Editing a Minibinder Against a Winged Helix DNA-Binding Protein

The starting design is a 63-residue minibinder that lays its first two helices against a winged helix DNA-binding protein from Micromonosporaceae.

Target sequence: MLERIPGFRKAATPDDRFDLIRAYLRLLGPATPKHVADYLDAPVKDVQARWPADAVEVAVDGEPRWLLAGDERALASADAEGCRLLGPFDLFLQAKDRSTLMPDAALAKELWPVLGRPGAVLVDGELVGTWRPRKSGRAFTVAVRPWRRLDPATRDAVAEQAERLAAYRGVSLTGVDFGD

Starting design: SMRDLRVKDFKEMFEDAFEAGNKFAVRQLIKMFLVRFGEDEELADYRKEVIRRAEEKFKAKFN

Predicted starting complex, target first:
Amino acid sequence: MLERIPGFRKAATPDDRFDLIRAYLRLLGPATPKHVADYLDAPVKDVQARWPADAVEVAVDGEPRWLLAGDERALASADAEGCRLLGPFDLFLQAKDRSTLMPDAALAKELWPVLGRPGAVLVDGELVGTWRPRKSGRAFTVAVRPWRRLDPATRDAVAEQAERLAAYRGVSLTGVDFGD
Amino acid sequence: SMRDLRVKDFKEMFEDAFEAGNKFAVRQLIKMFLVRFGEDEELADYRKEVIRRAEEKFKAKFN
């Protein structure tokens, strides 16, 4: 659940610009203190000193940025809106704490087995199963292990993503096997 | 969606800052909105109205 931004008071001092740190993170996040400082025309050290206590660090292209705690869920929904076939080393799977990403211990064992990591299927911000490639020559099949029943629209979205993956890898998709 | 949530949050923050008479906050919120949504065609009329209201209240340009 997203928290409301604190109410504004009538401007009285130059320090009032720092009331906007939370608004910047809300509207333009994830961001760094430097992004905010440059935008507000303020010293970076002053922004850092007033950084929200509930700001959460995330990785964006290998660099740290921050979101308000309530925005992490909404950003994940936007980032994962639709369907994605995440590789086993996708930053989404690598850059997050495992217990946060998958609290269910049995499903965590499926995501991070001792040998042979699978990919993950992400639908509208929810991890809904694993997938593995199966290749024979130039033929390519995506084998999906769903953790719950996937409706036809979701299956179609997975198949569309599998086609894009095959094209990226220079192989021909022969099918998507949902194991049911 | 994230778009809808951020638009909703802007509307609430803008009206709060506007009613408070906080010219600086209103200016910065509009700038942030234009960075994120300046080319969003579904919001074109809303962007114009927000700027018009701010310019009228504070007797200053906000573009």

On binder helix 1, R6, F10 and M13 gather around target L27, and D9 forms a salt bridge with target R26. On helix 2, M32 sits among target A23, Y24, L27, L28 and Y39, while F24, Q28 and L29 meet target L20.

Every structure and binding effect here is computed, not measured. Each variant is compared with the parent sequence, the best design so far. Residues belong to the binder unless marked as the target's.

1. Can you tell me whether D9E, D16E and M32A improve affinity? Prediction: No, affinity drops. Alanine cannot fill the hydrophobic patch that M32 occupies, a likely cost. However, the acid facing target R26 also lengthens, as does the one near target G7, and no reliable pose emerges to separate the effects.

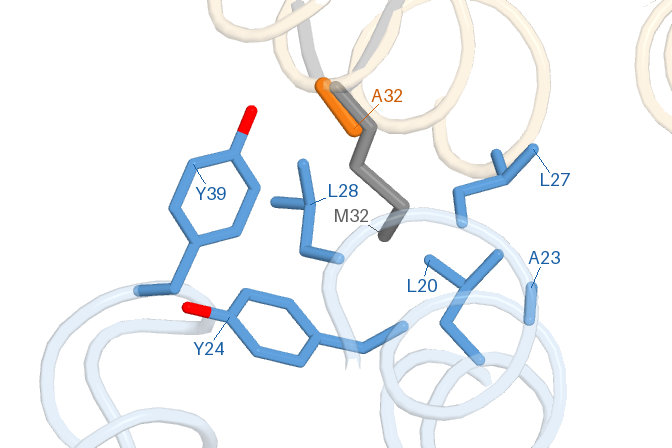
M32A beside target Y24, L27, L28 and Y39, with the old side chain gray, the new one orange and target residues blue. Each close-up shows one of several predicted models, with close polar atoms joined by dashes; the text goes by what most predictions agree on, which may be fewer bonds.

2. How should the A17V, A25V, L29Q variant rank against the parent sequence? Prediction: Far below it. In the parent, A17 has no lasting contact, A25 grazes target L20, and L29 rests against it. A polar glutamine may suit that leucine poorly, but the variant cannot be placed with confidence.

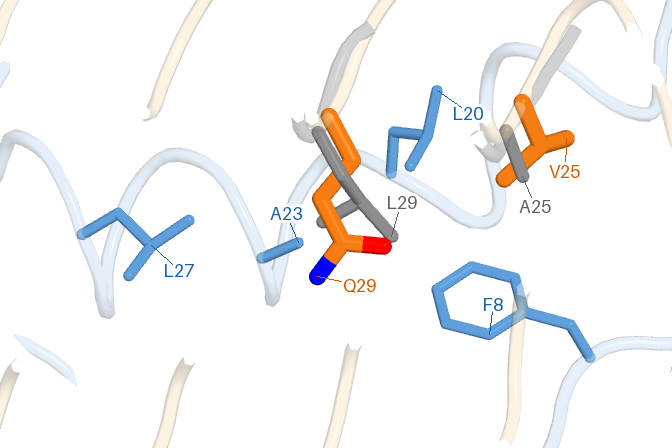
L29Q and A25V near target F8, L20, A23 and L27.

3. Is binding lower or higher after D9N, G21L and M32R? Prediction: Much lower. Asparagine removes the charge paired with target R26, leucine replaces a loop glycine outside the interface, and arginine brings a charge to the hydrophobic seat of M32. Burying that charge is plausibly costly, though there is no dependable pose to show it.

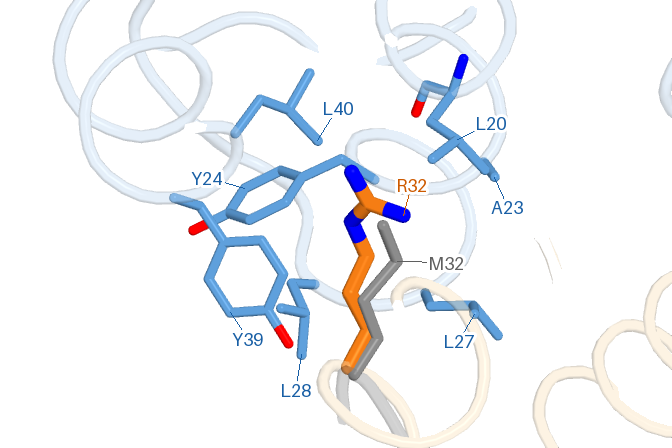
M32R among target Y24, L27, L28 and Y39.

4. Is the F24Y, A25V variant worse at binding than the parent sequence? Prediction: No, it is better. On helix 2, Y24 keeps the contacts with target R17 and L20 and adds target D16. V25 rests on target F8, where alanine only brushed target L20. M32 also gains target L20, and R36 gains target L28. Slightly larger side chains seem to broaden the fit, and both edits carry forward.

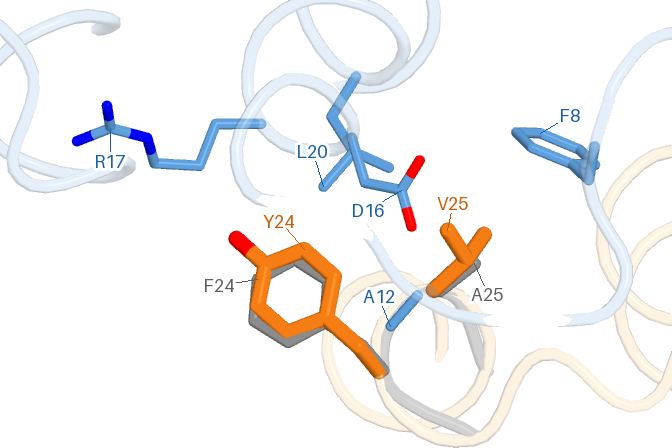
F24Y and A25V near target F8, D16, R17 and L20.

5. After A17Q, K31Y and E42M, does the binder hold the target more or less avidly? Prediction: Less avidly, it seems. Q17 loses alanine's contact with target F8, while Y31 reaches that ring and keeps target Y39. Loop residue 42 stays on target Y168. The binder shifts, gaining hydrogen bonds through R6 and Q28 but parting L29 from target L20. These mixed changes do not clearly explain the decline.

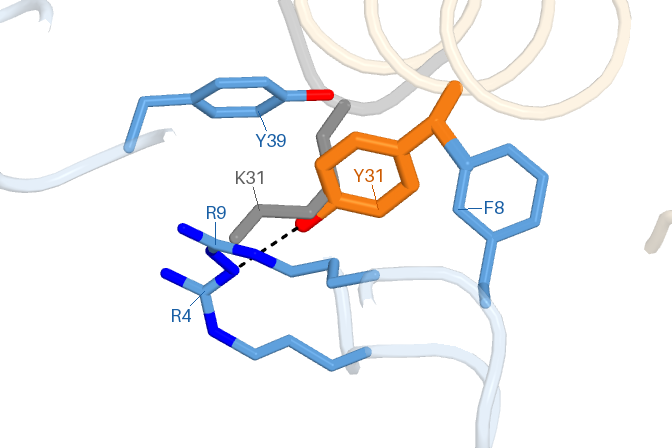
K31Y beside target F8 and Y39.

6. Do D9E, F10Y and L29W make a better binder? Prediction: No, a much worse one. The edits lengthen the partner of target R26, add a hydroxyl to the ring against target L27, and put a bulky indole by target L20. Crowding is a reasonable guess, but the bound arrangement is uncertain.

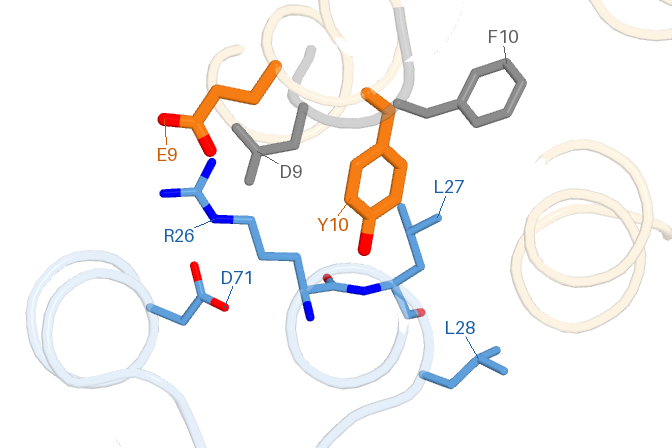
D9E and F10Y near target R26, L27 and D71.

7. Could you say whether L29M and E42I improve affinity? Prediction: No, affinity falls. L29 sits against target L20, whereas methionine only skims target F8, L20 and L27. I42 loses the loop's contact with target Y168. Both positions fit more loosely, suggesting that hydrophobic character alone is not enough.

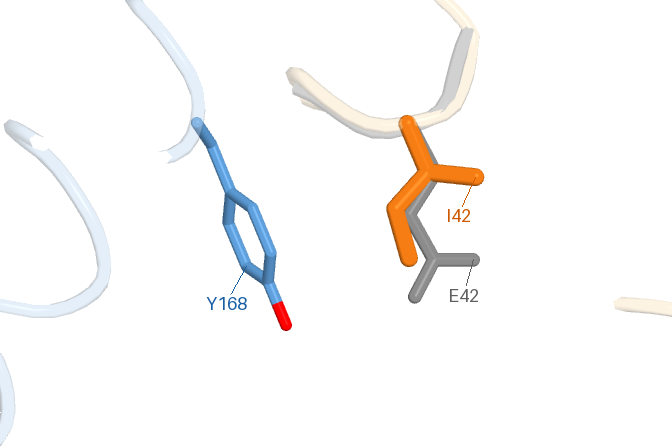
E42I and target Y168.

8. Where does the A20Q, M32T variant rank against the parent sequence? Prediction: Far below it. A20 only brushes target F8, R9 and K10, while M32 spans the central hydrophobic patch. Short, polar, beta-branched threonine is a poor substitute in a helix and the likelier culprit, though no trustworthy pose confirms this.

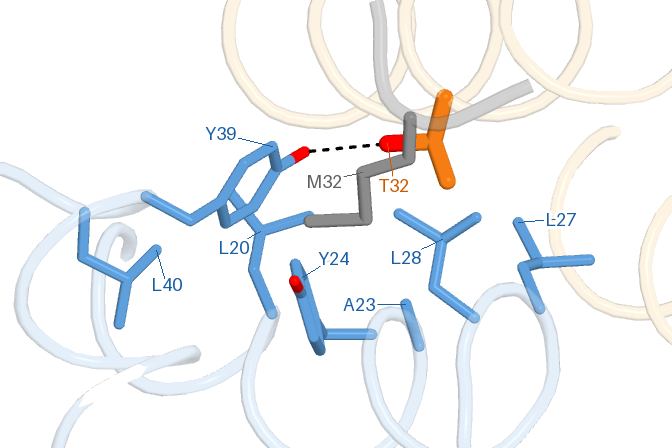
M32T among target L20, Y24, L27, L28 and Y39.

9. Is binding lower or higher after M2K, R6N and L29I? Prediction: Far lower. R6 hydrogen-bonds to the backbone of target R26, L27 and G29; the shorter asparagine merely touches target L27. K2 keeps target L91 but loses target L75, and I29 scarcely reaches target L20. D9 and F10 lose packing too. New contacts from E39 and E42 apparently cannot offset a loosened helix 1.

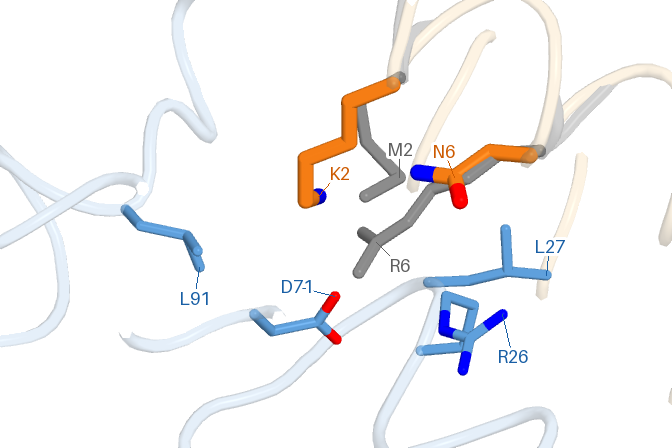
R6N and M2K near target R26, L27, D71 and L91.

10. Is the V25Q, V35T, E42Q variant worse at binding than the parent sequence? Prediction: Yes, it is worse. Residue 25 moves from target F8 to target L20, T35 stays on target L28, and Q42 leaves target Y168. As the binder shifts, R6 loses packing against target R26 and M32 against target L20. Making two valines polar may weaken the hydrophobic fit.

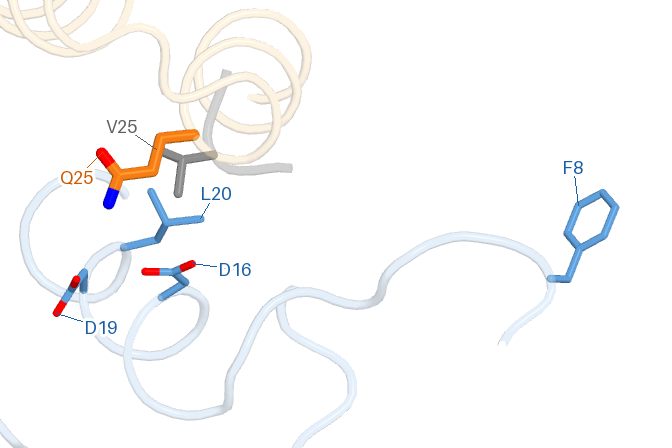
V25Q near target F8 and L20.

11. After D16G, A20F and E42S, is binding more or less avid? Prediction: Much less avid, it seems. In the parent, D16 and A20 lie lightly against the target around its F8, and E42 meets target Y168. Glycine may destabilize helix 1, and serine shortens the loop's reach, but without a settled pose the cause stays open.

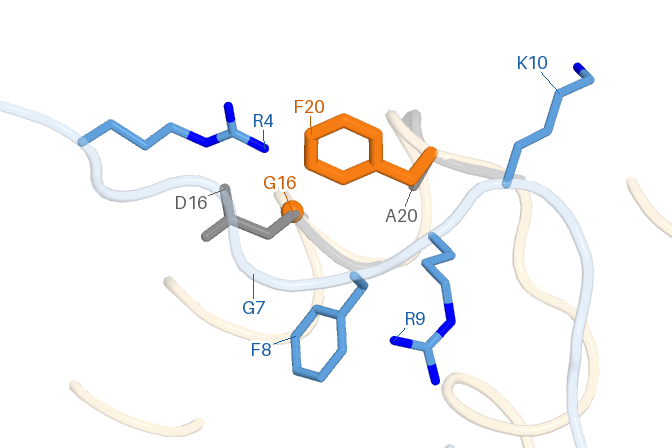
A20F and D16G near target R4, F8, R9 and K10.

12. Do D9E and V25E make this a better binder? Prediction: No, a worse one. E9 loses the salt bridge to target R26 yet remains near the like charge of target D71. E25 gives up target F8 and only grazes target L20, which L29 leaves as the pose moves. Repulsion seems to persist while favorable contacts disappear.

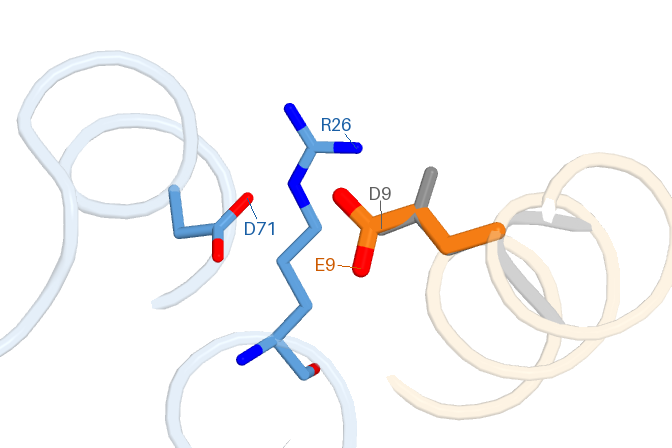
D9E with target R26 and D71.

13. Would you tell me whether F10D and D16E improve affinity? Prediction: No, affinity drops sharply. D10 still touches target L27, but offers a small charged group where a hydrophobic ring lay, probably a poor exchange. E16 settles more firmly on target F8, while L29 and M32 both lose target L20.

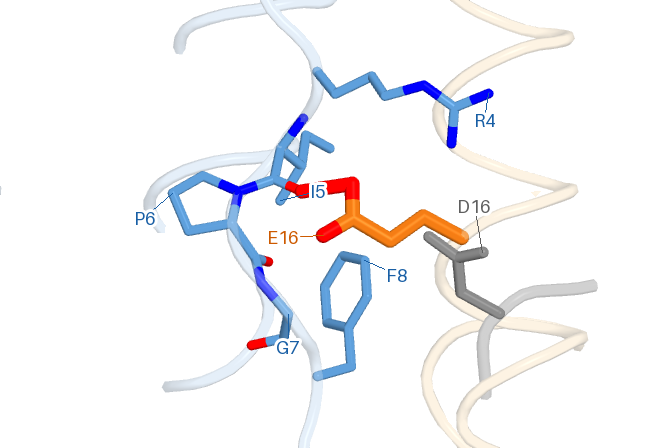
D16E beside target R4 and F8.

14. How should we rank the D9E, V25H, L29F variant against the parent sequence? Prediction: Below it. E9 keeps the salt bridge to target R26 but not the packing. H25 trades target F8 for target L20 and a hydrogen bond to the backbone of target D16, and F29 stays on target L20. The binder shifts, however, and F10 comes off target L27, which may outweigh the new bond.

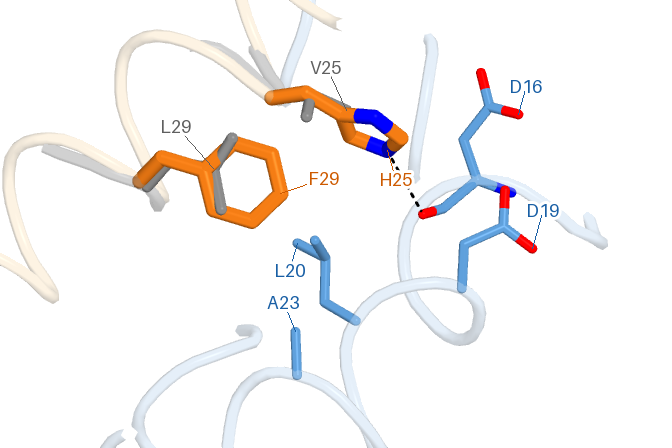
V25H and L29F near target D16 and L20.

15. Is binding lower or higher after D9S, K23Q and K59G? Prediction: Higher. Serine gives up the salt bridge but still touches target R26, and it puts no negative charge near target D71. That relief may explain the gain, although it is not tested alone; positions 23 and 59 have no lasting target contact before or after. The pose shifts, bringing V25 onto target F18 and taking L29 off target L20. All three edits carry forward.

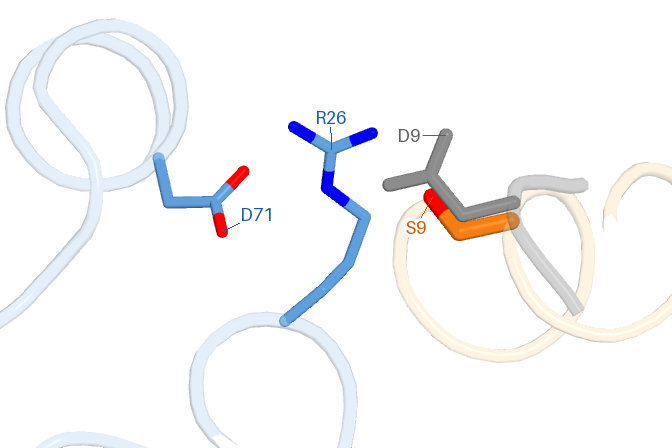
D9S with target R26 and D71.

16. Is the A17S, V25F, Q28E variant worse at binding than the parent sequence? Prediction: No, it is better. Where valine meets only target F18, phenylalanine spreads across target R17, F18, D19, L20 and A23, the likeliest source of the gain. S17 keeps target F18, and E28 keeps target L20. Elsewhere, E12 forms a salt bridge with target R26 and L5 reaches target L75, though target Y39 loses its contact with K31 and its hydrogen bond with M32. All three edits carry forward.

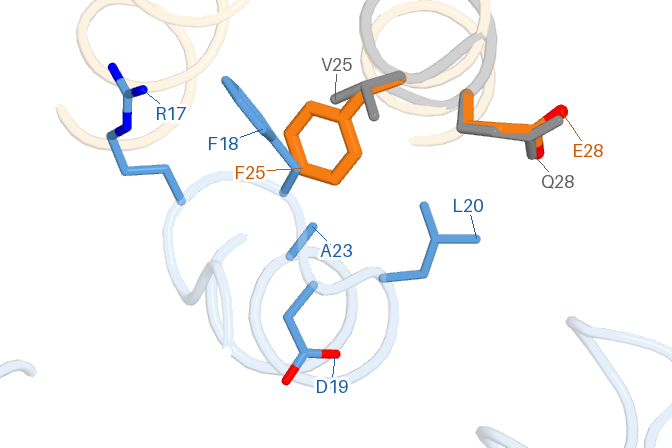
V25F and Q28E beside target R17, F18, D19, L20 and A23.

17. Do A20F, F25E and R36M make a better binder? Prediction: No, it is about the same. E25 covers less surface than the ring but forms a salt bridge with target R17. M36 keeps target L28 while losing arginine's hydrogen bonds to the target backbone. F20 leaves target F18, which E28 and L29 now reach, and E12 loses its salt bridge. Gains and losses appear to cancel, and the parent sequence stays.

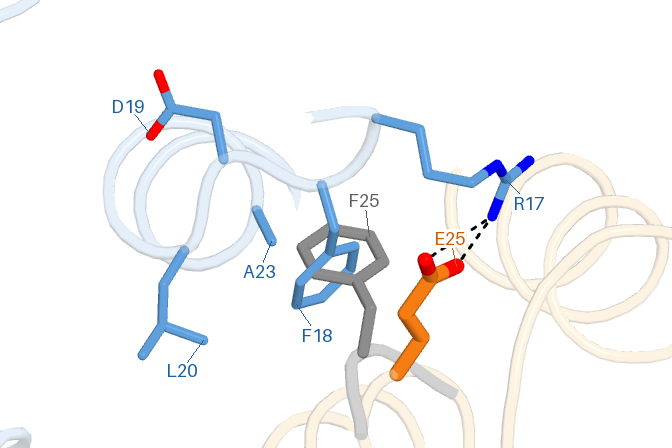
F25E beside target R17, F18 and L20.

The best design is variant 16, which carries D9S, A17S, K23Q, F24Y, A25F, Q28E and K59G relative to the start. It is predicted to bind far better than the starting design, with a confidently modelled interface.

Final sequence: SMRDLRVKSFKEMFEDSFEAGNQYFVRELIKMFLVRFGEDEELADYRKEVIRRAEEKFGAKFN

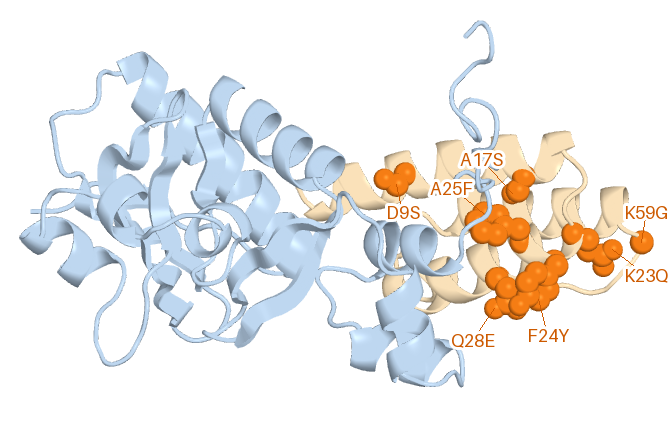
The whole final complex, with the target pale blue, the binder pale orange and side chains that differ from the start as orange spheres.

What, then, does this target want? Because the edits come in groups, lessons about single positions are inferences. The predictions favor hydrophobic cover for the target helix running from its L20 to its L28: a long, nonpolar M32, an aromatic F10, and M13 and V35 alongside. Arginines at 6 and 36 hydrogen-bond to the backbone at the end of that helix, while M2 and L5 cover target L75.

Near target R26 and D71, the predictions favor a small, neutral serine at 9, which hydrogen-bonds to the arginine while E12 supplies the salt bridge. At 25 they favor phenylalanine lying along the loop around target F18, although glutamate appears tolerable when it can pair with target R17.

They disfavor variants that shorten or charge residue 32, put an acid at 10, shorten R6, or place glutamate at 9. Every variant replacing L29 also fares worse, so leucine is the safer choice there, even though the final contacts do not explain why.